# Mutations in a minibinder against an RHS repeat protein

The binder covered a patch of β-strands and adjoining loops on an RHS repeat protein from Alphaproteobacteria. This surface combined exposed backbone with aromatic, small nonpolar and charged side chains.

Target sequence, possibly one domain of the protein: MSIGNVIQQDSLVYVYDEKGRQTAAFDVGPKGRLVGHTSTTVSVRRGAFTYTYDEEGYRKGKIVAADAASG

Starting sequence of the 83-residue helical minibinder: MESVEEIVDSFQRDFSKVIFLVGKSKKKKYYKKDIEDFSEKQEKYLDEAEELKKKGKSSSELIEELRELSKDFDKFKKEIESD

The binder's first helix lay across target residues Gln22 to Asp27 and the Gly57–Arg59 loop, supported by its third helix. All structures and effects were computed, not measured experimentally. Each candidate carried two binder mutations and was compared with the parent, the best design up to that point.

## Serine 16 to valine, glutamate 65 to glutamine

Ser16 hydrogen-bonded to the backbone of target Ala25 and touched Phe26, while Glu65 paired with target Arg59. Predicted affinity decreased sharply, and no reliable pose emerged. Branched valine may have crowded the strand, and glutamine could not preserve the salt bridge.

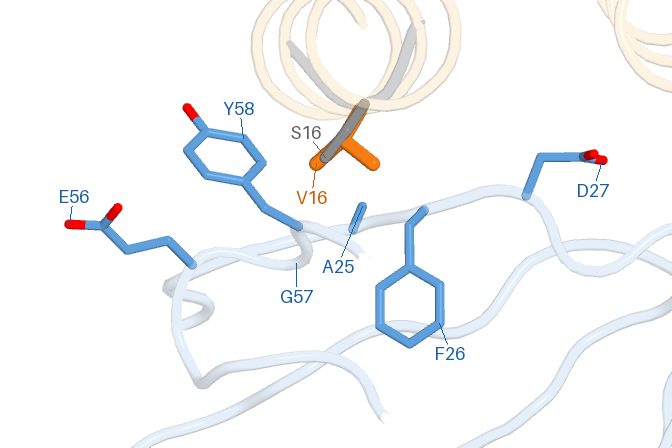
Serine 16 to valine near target Ala25 and Phe26, with the old side chain gray, the new orange and target residues blue. Dashes in these pictures mark polar contacts in a single prediction; some don't hold up in repeat predictions, and the text doesn't count them.

## Serine 16 to alanine, phenylalanine 20 to leucine

Ser16 met target Ala25 and Phe26; one turn along, Phe20 covered target Gln22, Thr23 and Ala24. The calculation favored this candidate, which became the parent. Ala16 gave up the hydrogen bond but stayed against Phe26, and Leu20 kept all of phenylalanine's partners. Both residues suit helices and may have fitted the strand better.

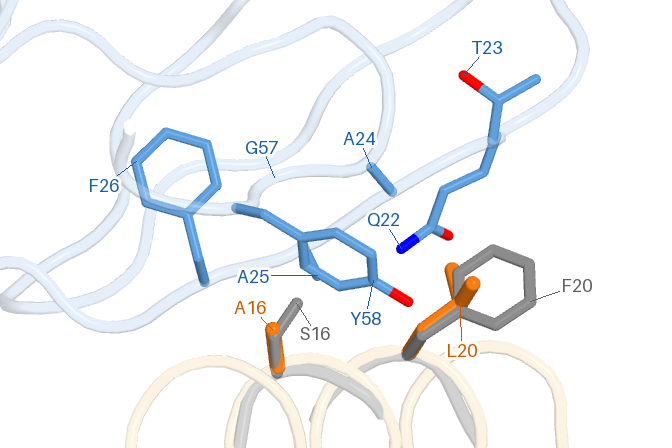
Serine 16 to alanine and phenylalanine 20 to leucine along target Gln22–Phe26.

## Glutamine 42 to lysine, serine 60 to aspartate

Neither Gln42, in the second helix, nor Ser60, in the third, steadily touched the target. Predicted affinity was essentially unchanged, and the parent was kept. The replacements also made no lasting contact, although binder Glu65 lost a salt bridge to target Lys62.

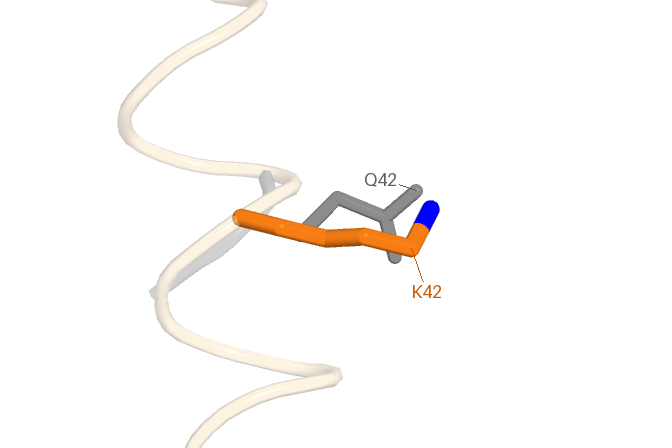
Glutamine 42 to lysine, with no target residue nearby.

## Isoleucine 19 to aspartate, aspartate 72 to glutamate

Ile19 nestled among target Leu12, Ala25, Phe26 and Asp27, and binder Asp72 lay against that same aspartate. The predicted loss was large, leaving no dependable pose. A carboxylate at 19 probably suited neither the nonpolar patch nor its acidic neighbor.

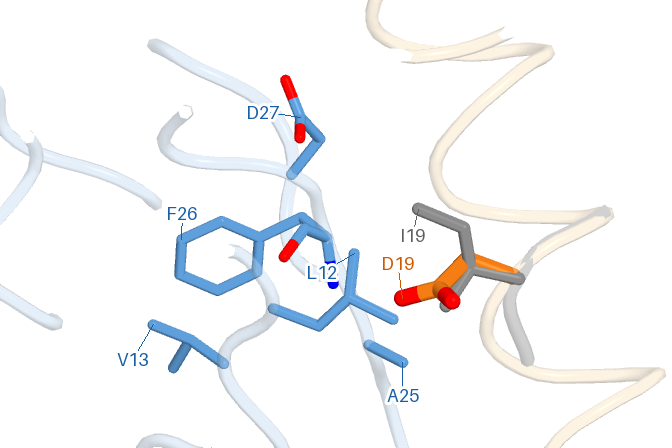
Isoleucine 19 to aspartate near target Leu12 and Ala25–Asp27.

## Phenylalanine 15 to aspartate, isoleucine 19 to methionine

Phe15 rested on target Asp27, beside the patch that Ile19 filled. By the model, this candidate was far less likely to bind. It docked differently, with Asp15 engaging target Arg59 and Lys62, and Met19 touching target Arg59 and Lys60. Repulsion from Asp27 may have displaced the helix.

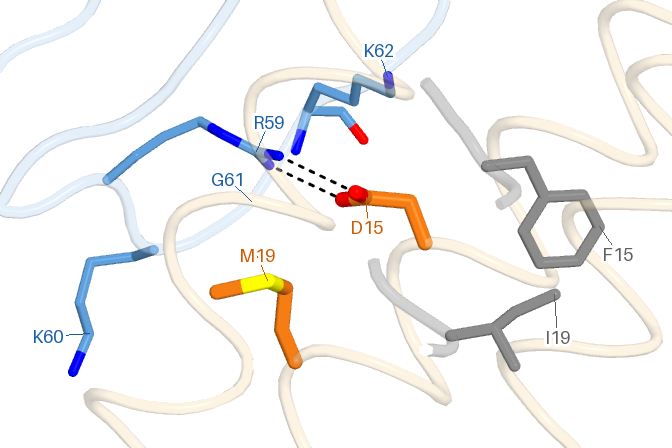
Phenylalanine 15 to aspartate and isoleucine 19 to methionine near target Arg59–Lys62.

## Aspartate 9 to glutamate, phenylalanine 15 to leucine

Asp9 grazed target Arg59, and Phe15 leaned on target Asp27. These mutations were expected to hurt badly, and the binder could not be placed with confidence. Leucine may have been a poor substitute for the broad ring, although the longer acid could also have contributed.

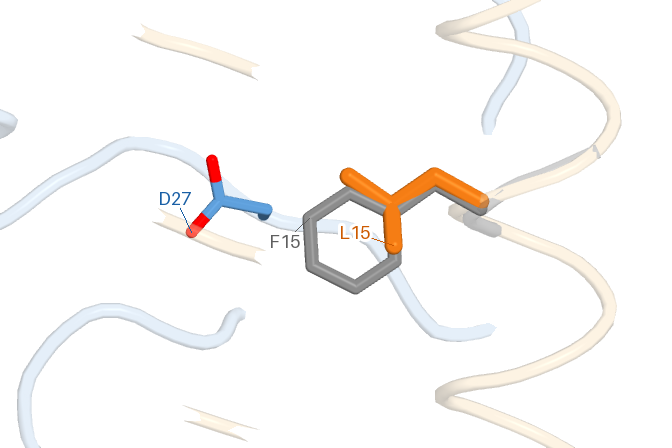
Phenylalanine 15 to leucine beside target Asp27.

## Valine 8 to methionine, lysine 17 to arginine

Val8 and Lys17 only brushed target Arg59 and Tyr58, respectively. The calculation strongly disfavored the pair and gave no settled pose. Such light contacts did not explain the loss.

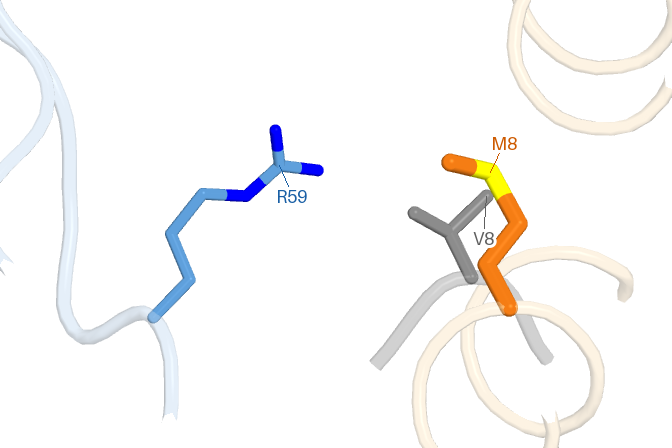
Valine 8 to methionine beside target Arg59.

## Glutamate 65 to tyrosine, phenylalanine 76 to isoleucine

From the third helix, Glu65 bridged target Arg59 and Lys62, and Phe76 touched target Leu12. A large predicted loss followed. In a shifted pose, Tyr65 hydrogen-bonded to the backbone of target Asp27 and met Val28 and Arg46, while Ile76 made no steady contact. Binder Gln12 lost its hydrogen bonds to the target loop, which new salt bridges elsewhere apparently could not offset.

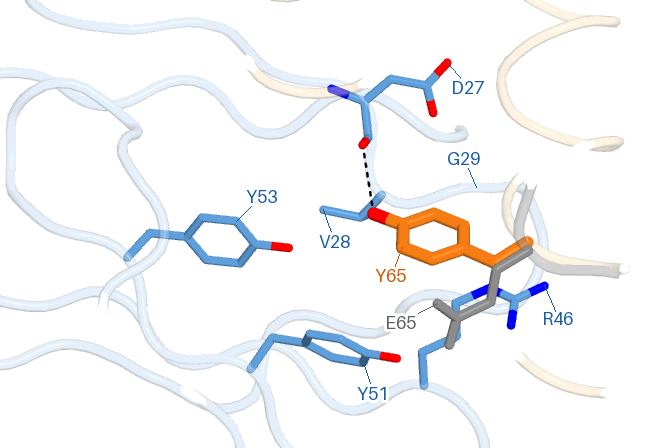
Glutamate 65 to tyrosine near target Asp27, Val28 and Arg46.

## Glutamine 12 to asparagine, alanine 16 to proline

Gln12 hydrogen-bonded to the backbone of target Gly57 and Arg59 and lay against Tyr53 and Tyr58; Ala16 touched target Phe26. Predicted affinity fell steeply, with no credible pose. Asparagine was perhaps too short to reach the loop, and proline probably distorted the helix.

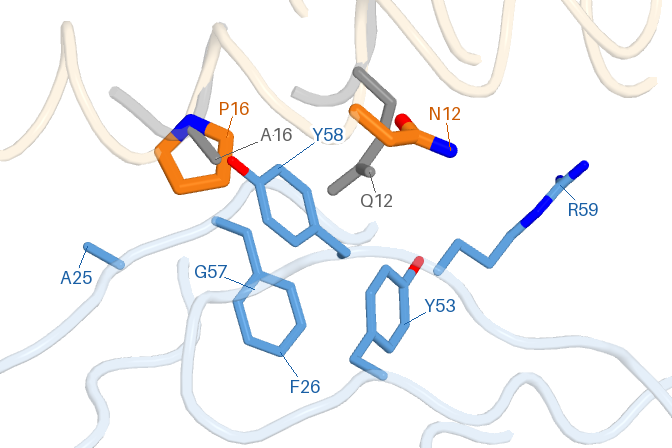
Glutamine 12 to asparagine and alanine 16 to proline near target Phe26 and Gly57–Arg59.

## Glutamate 65 to tryptophan, aspartate 72 to arginine

Glu65 paired with target Arg59 and Lys62, whereas Asp72 faced a like charge in target Asp27. The model judged this candidate less likely to bind. Arg72 formed a salt bridge with Asp27 and a hydrogen bond to target Ser11, and Trp65 met target Val28, Arg46 and Tyr51. However, the pose shifted and binder Gln12 again lost its backbone bonds, possibly outweighing the better charge match.

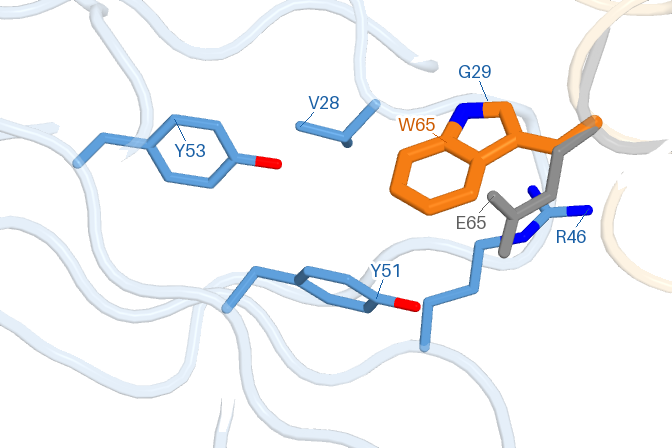
Glutamate 65 to tryptophan near target Val28, Arg46 and Tyr51.

## Lysine 24 to alanine, leucine 69 to asparagine

Lys24 donated a hydrogen bond to the backbone of target Gln22, and Leu69 skimmed target Asp27. The candidate was heavily disfavored by the calculation, and its placement was uncertain. Alanine could not make that bond, and asparagine may have weakened the third helix.

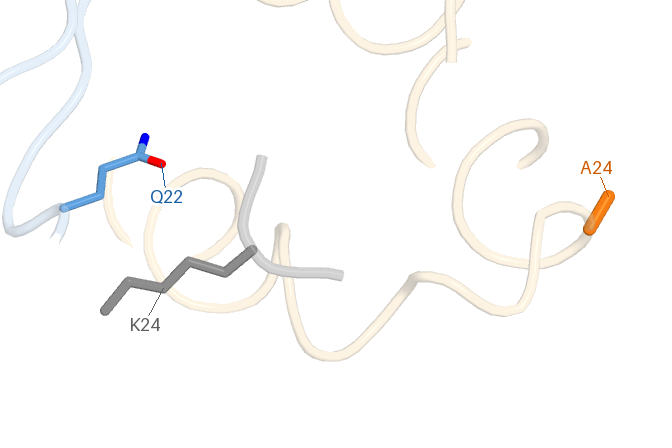
Lysine 24 to alanine beside target Gln22.

## Serine 10 to arginine, leucine 20 to phenylalanine

Ser10 had no steady partner, while Leu20 covered target Gln22–Ala24. Predicted affinity decreased. Phe20 touched the same residues, Arg10 touched none consistently, and binder Ala16 and Lys17 gained contact with target Tyr58. The result suggested that leucine fitted better than phenylalanine, without excluding an effect of Arg10.

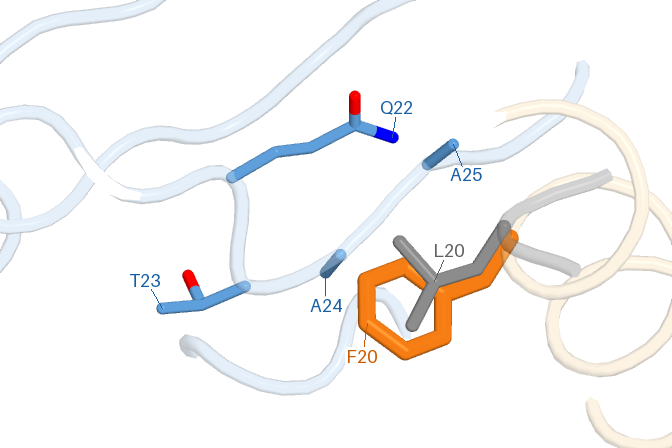
Leucine 20 to phenylalanine along target Gln22–Ala25.

## Glutamine 12 to tryptophan, alanine 16 to leucine

Gln12 held the backbone of the target loop, and Ala16 sat against target Phe26. Binding became much less likely by the model, which found no convincing arrangement. Both larger side chains probably lacked room, and tryptophan could not reproduce the amide's bonding.

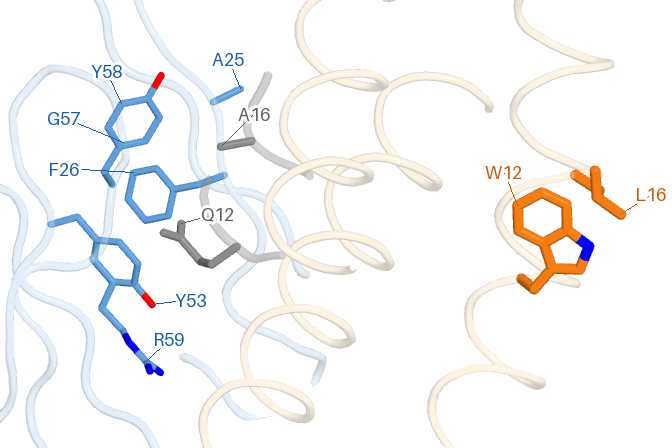
Glutamine 12 to tryptophan and alanine 16 to leucine near target Phe26 and Tyr58.

## Glutamine 12 to arginine, glutamate 65 to leucine

Gln12 and Glu65 both engaged target Arg59, through its backbone and its charge respectively. The result was a severe predicted loss without a trustworthy pose. Adding a positive charge near Arg59 while removing a negative one was a plausible cause.

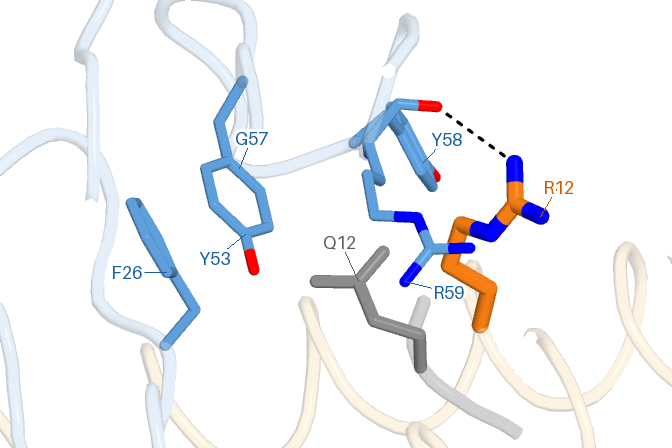
Glutamine 12 to arginine near target Gly57–Arg59.

## Arginine 13 to asparagine, lysine 17 to histidine

Arg13 lay against target Tyr58, which Lys17 touched lightly. The mutations were expected to hurt greatly, and no pose was well defined. The shorter side chains may have left the tyrosine ring uncovered or made the helix less stable.

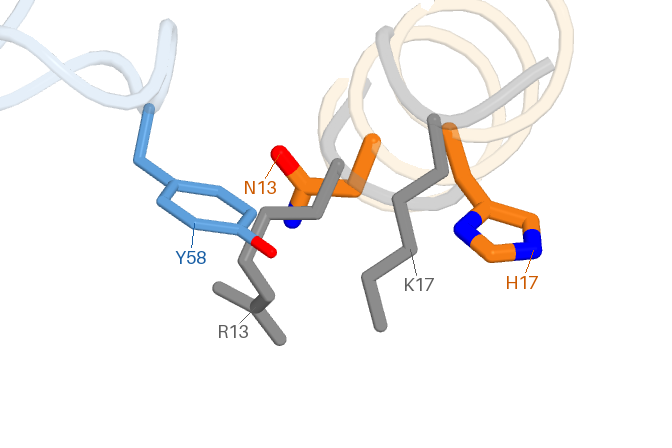
Arginine 13 to asparagine and lysine 17 to histidine beside target Tyr58.

## Glutamine 12 to serine, alanine 16 to valine

Gln12 reached target Gly57 and Arg59, and Ala16 abutted target Phe26. Predicted affinity dropped far below the parent's, with the docking unresolved. Serine probably could not span the gap, and valine may again have been too bulky.

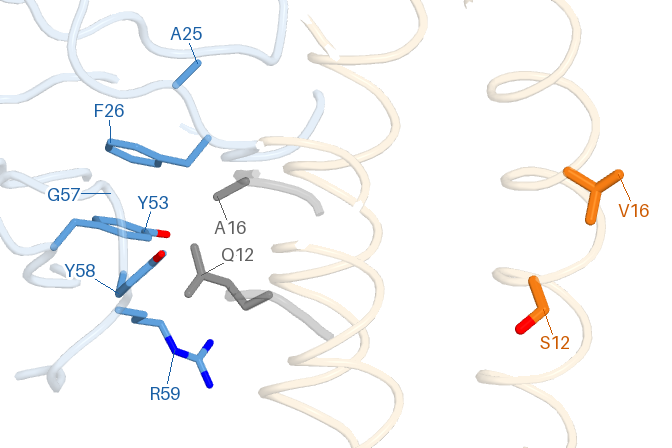
Glutamine 12 to serine and alanine 16 to valine near target Phe26 and Gly57–Arg59.

## Glycine 23 to serine, lysine 27 to arginine

Gly23, late in the first helix, and Lys27, in the following loop, had no steady target contacts. This candidate brought a predicted gain and became the parent. Ser23 hydrogen-bonded to target Gln22, binder Leu20 extended its packing to target Ala25, and Arg27 remained unengaged. The new bond was a likely contributor, although neither mutation was tested alone.

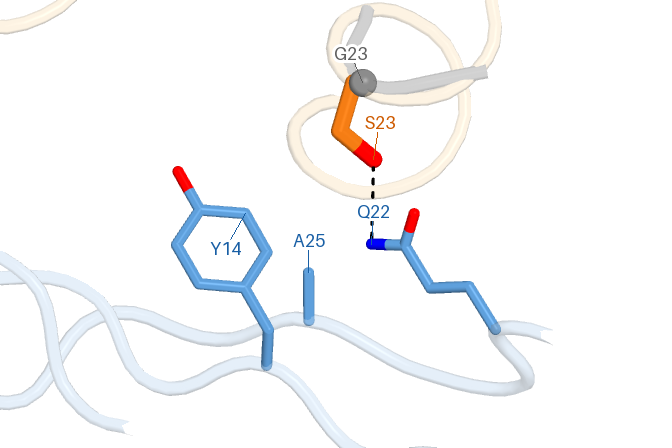
Glycine 23 to serine near target Tyr14, Gln22 and Ala25.

## Glutamine 12 to methionine, lysine 24 to arginine

Gln12 bonded to the backbone of target Gly57 and Arg59, and Lys24 to that of target Gln22. The calculation strongly disfavored the change. Arg24 kept its bond, but Met12 merely touched Arg59, and binder Asp9 and Glu65 lost their salt bridges to target Arg59 and Lys62, respectively. Because methionine approximates glutamine in size, the missing amide was the likeliest explanation.

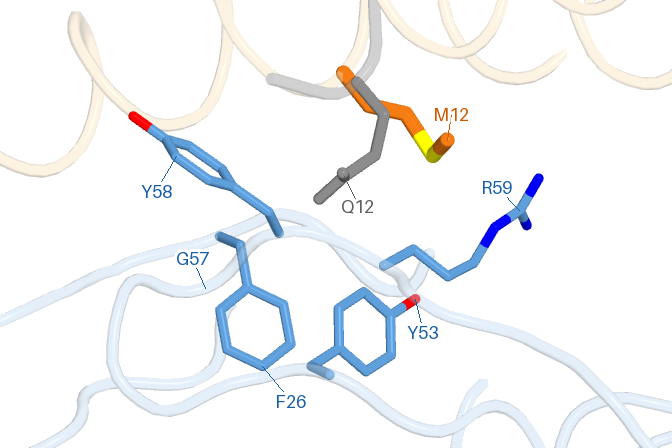
Glutamine 12 to methionine near target Gly57–Arg59.

## What the target wanted from a binder

The best design combined serine 16 to alanine, phenylalanine 20 to leucine, glycine 23 to serine and lysine 27 to arginine. By the model, it was far more likely to bind than the starting design.

Final sequence: MESVEEIVDSFQRDFAKVILLVSKSKRKKYYKKDIEDFSEKQEKYLDEAEELKKKGKSSSELIEELRELSKDFDKFKKEIESD

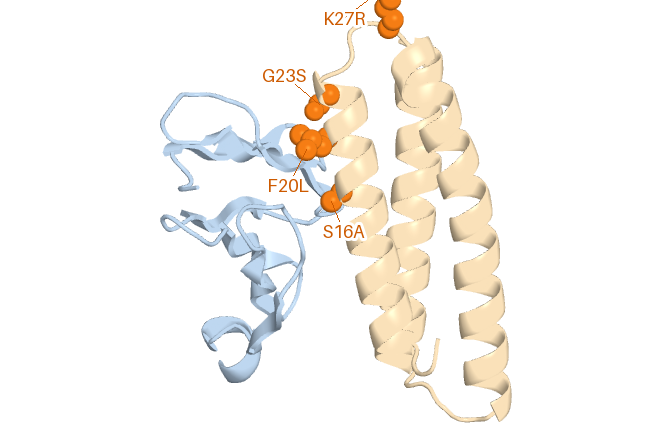
The final complex, with the target pale blue, the binder pale orange and mutated side chains as orange spheres.

Because mutations came in pairs, preferences at single positions remained inferences. The predictions favored an interface carried by the first helix, with glutamine at 12 bonding to the target loop's backbone, small alanine at 16 against target Phe26, and nonpolar Phe15, Ile19 and Leu20 along the strand. Around this core, they favored long side chains at 13 and 17 over target Tyr58, and hydrogen-bonding groups at 23 and 24 for target Gln22. Acids at 9 and 65 complemented the target's Arg59–Lys62 region, and binder Phe76 covered target Leu12.

The predictions disfavored candidates that replaced Gln12, put anything bulky or a proline at 16, introduced an acid at 15 or 19, or gave up the charge at 65. New contacts brought no predicted benefit when the binder shifted and lost its hold on the target's backbone.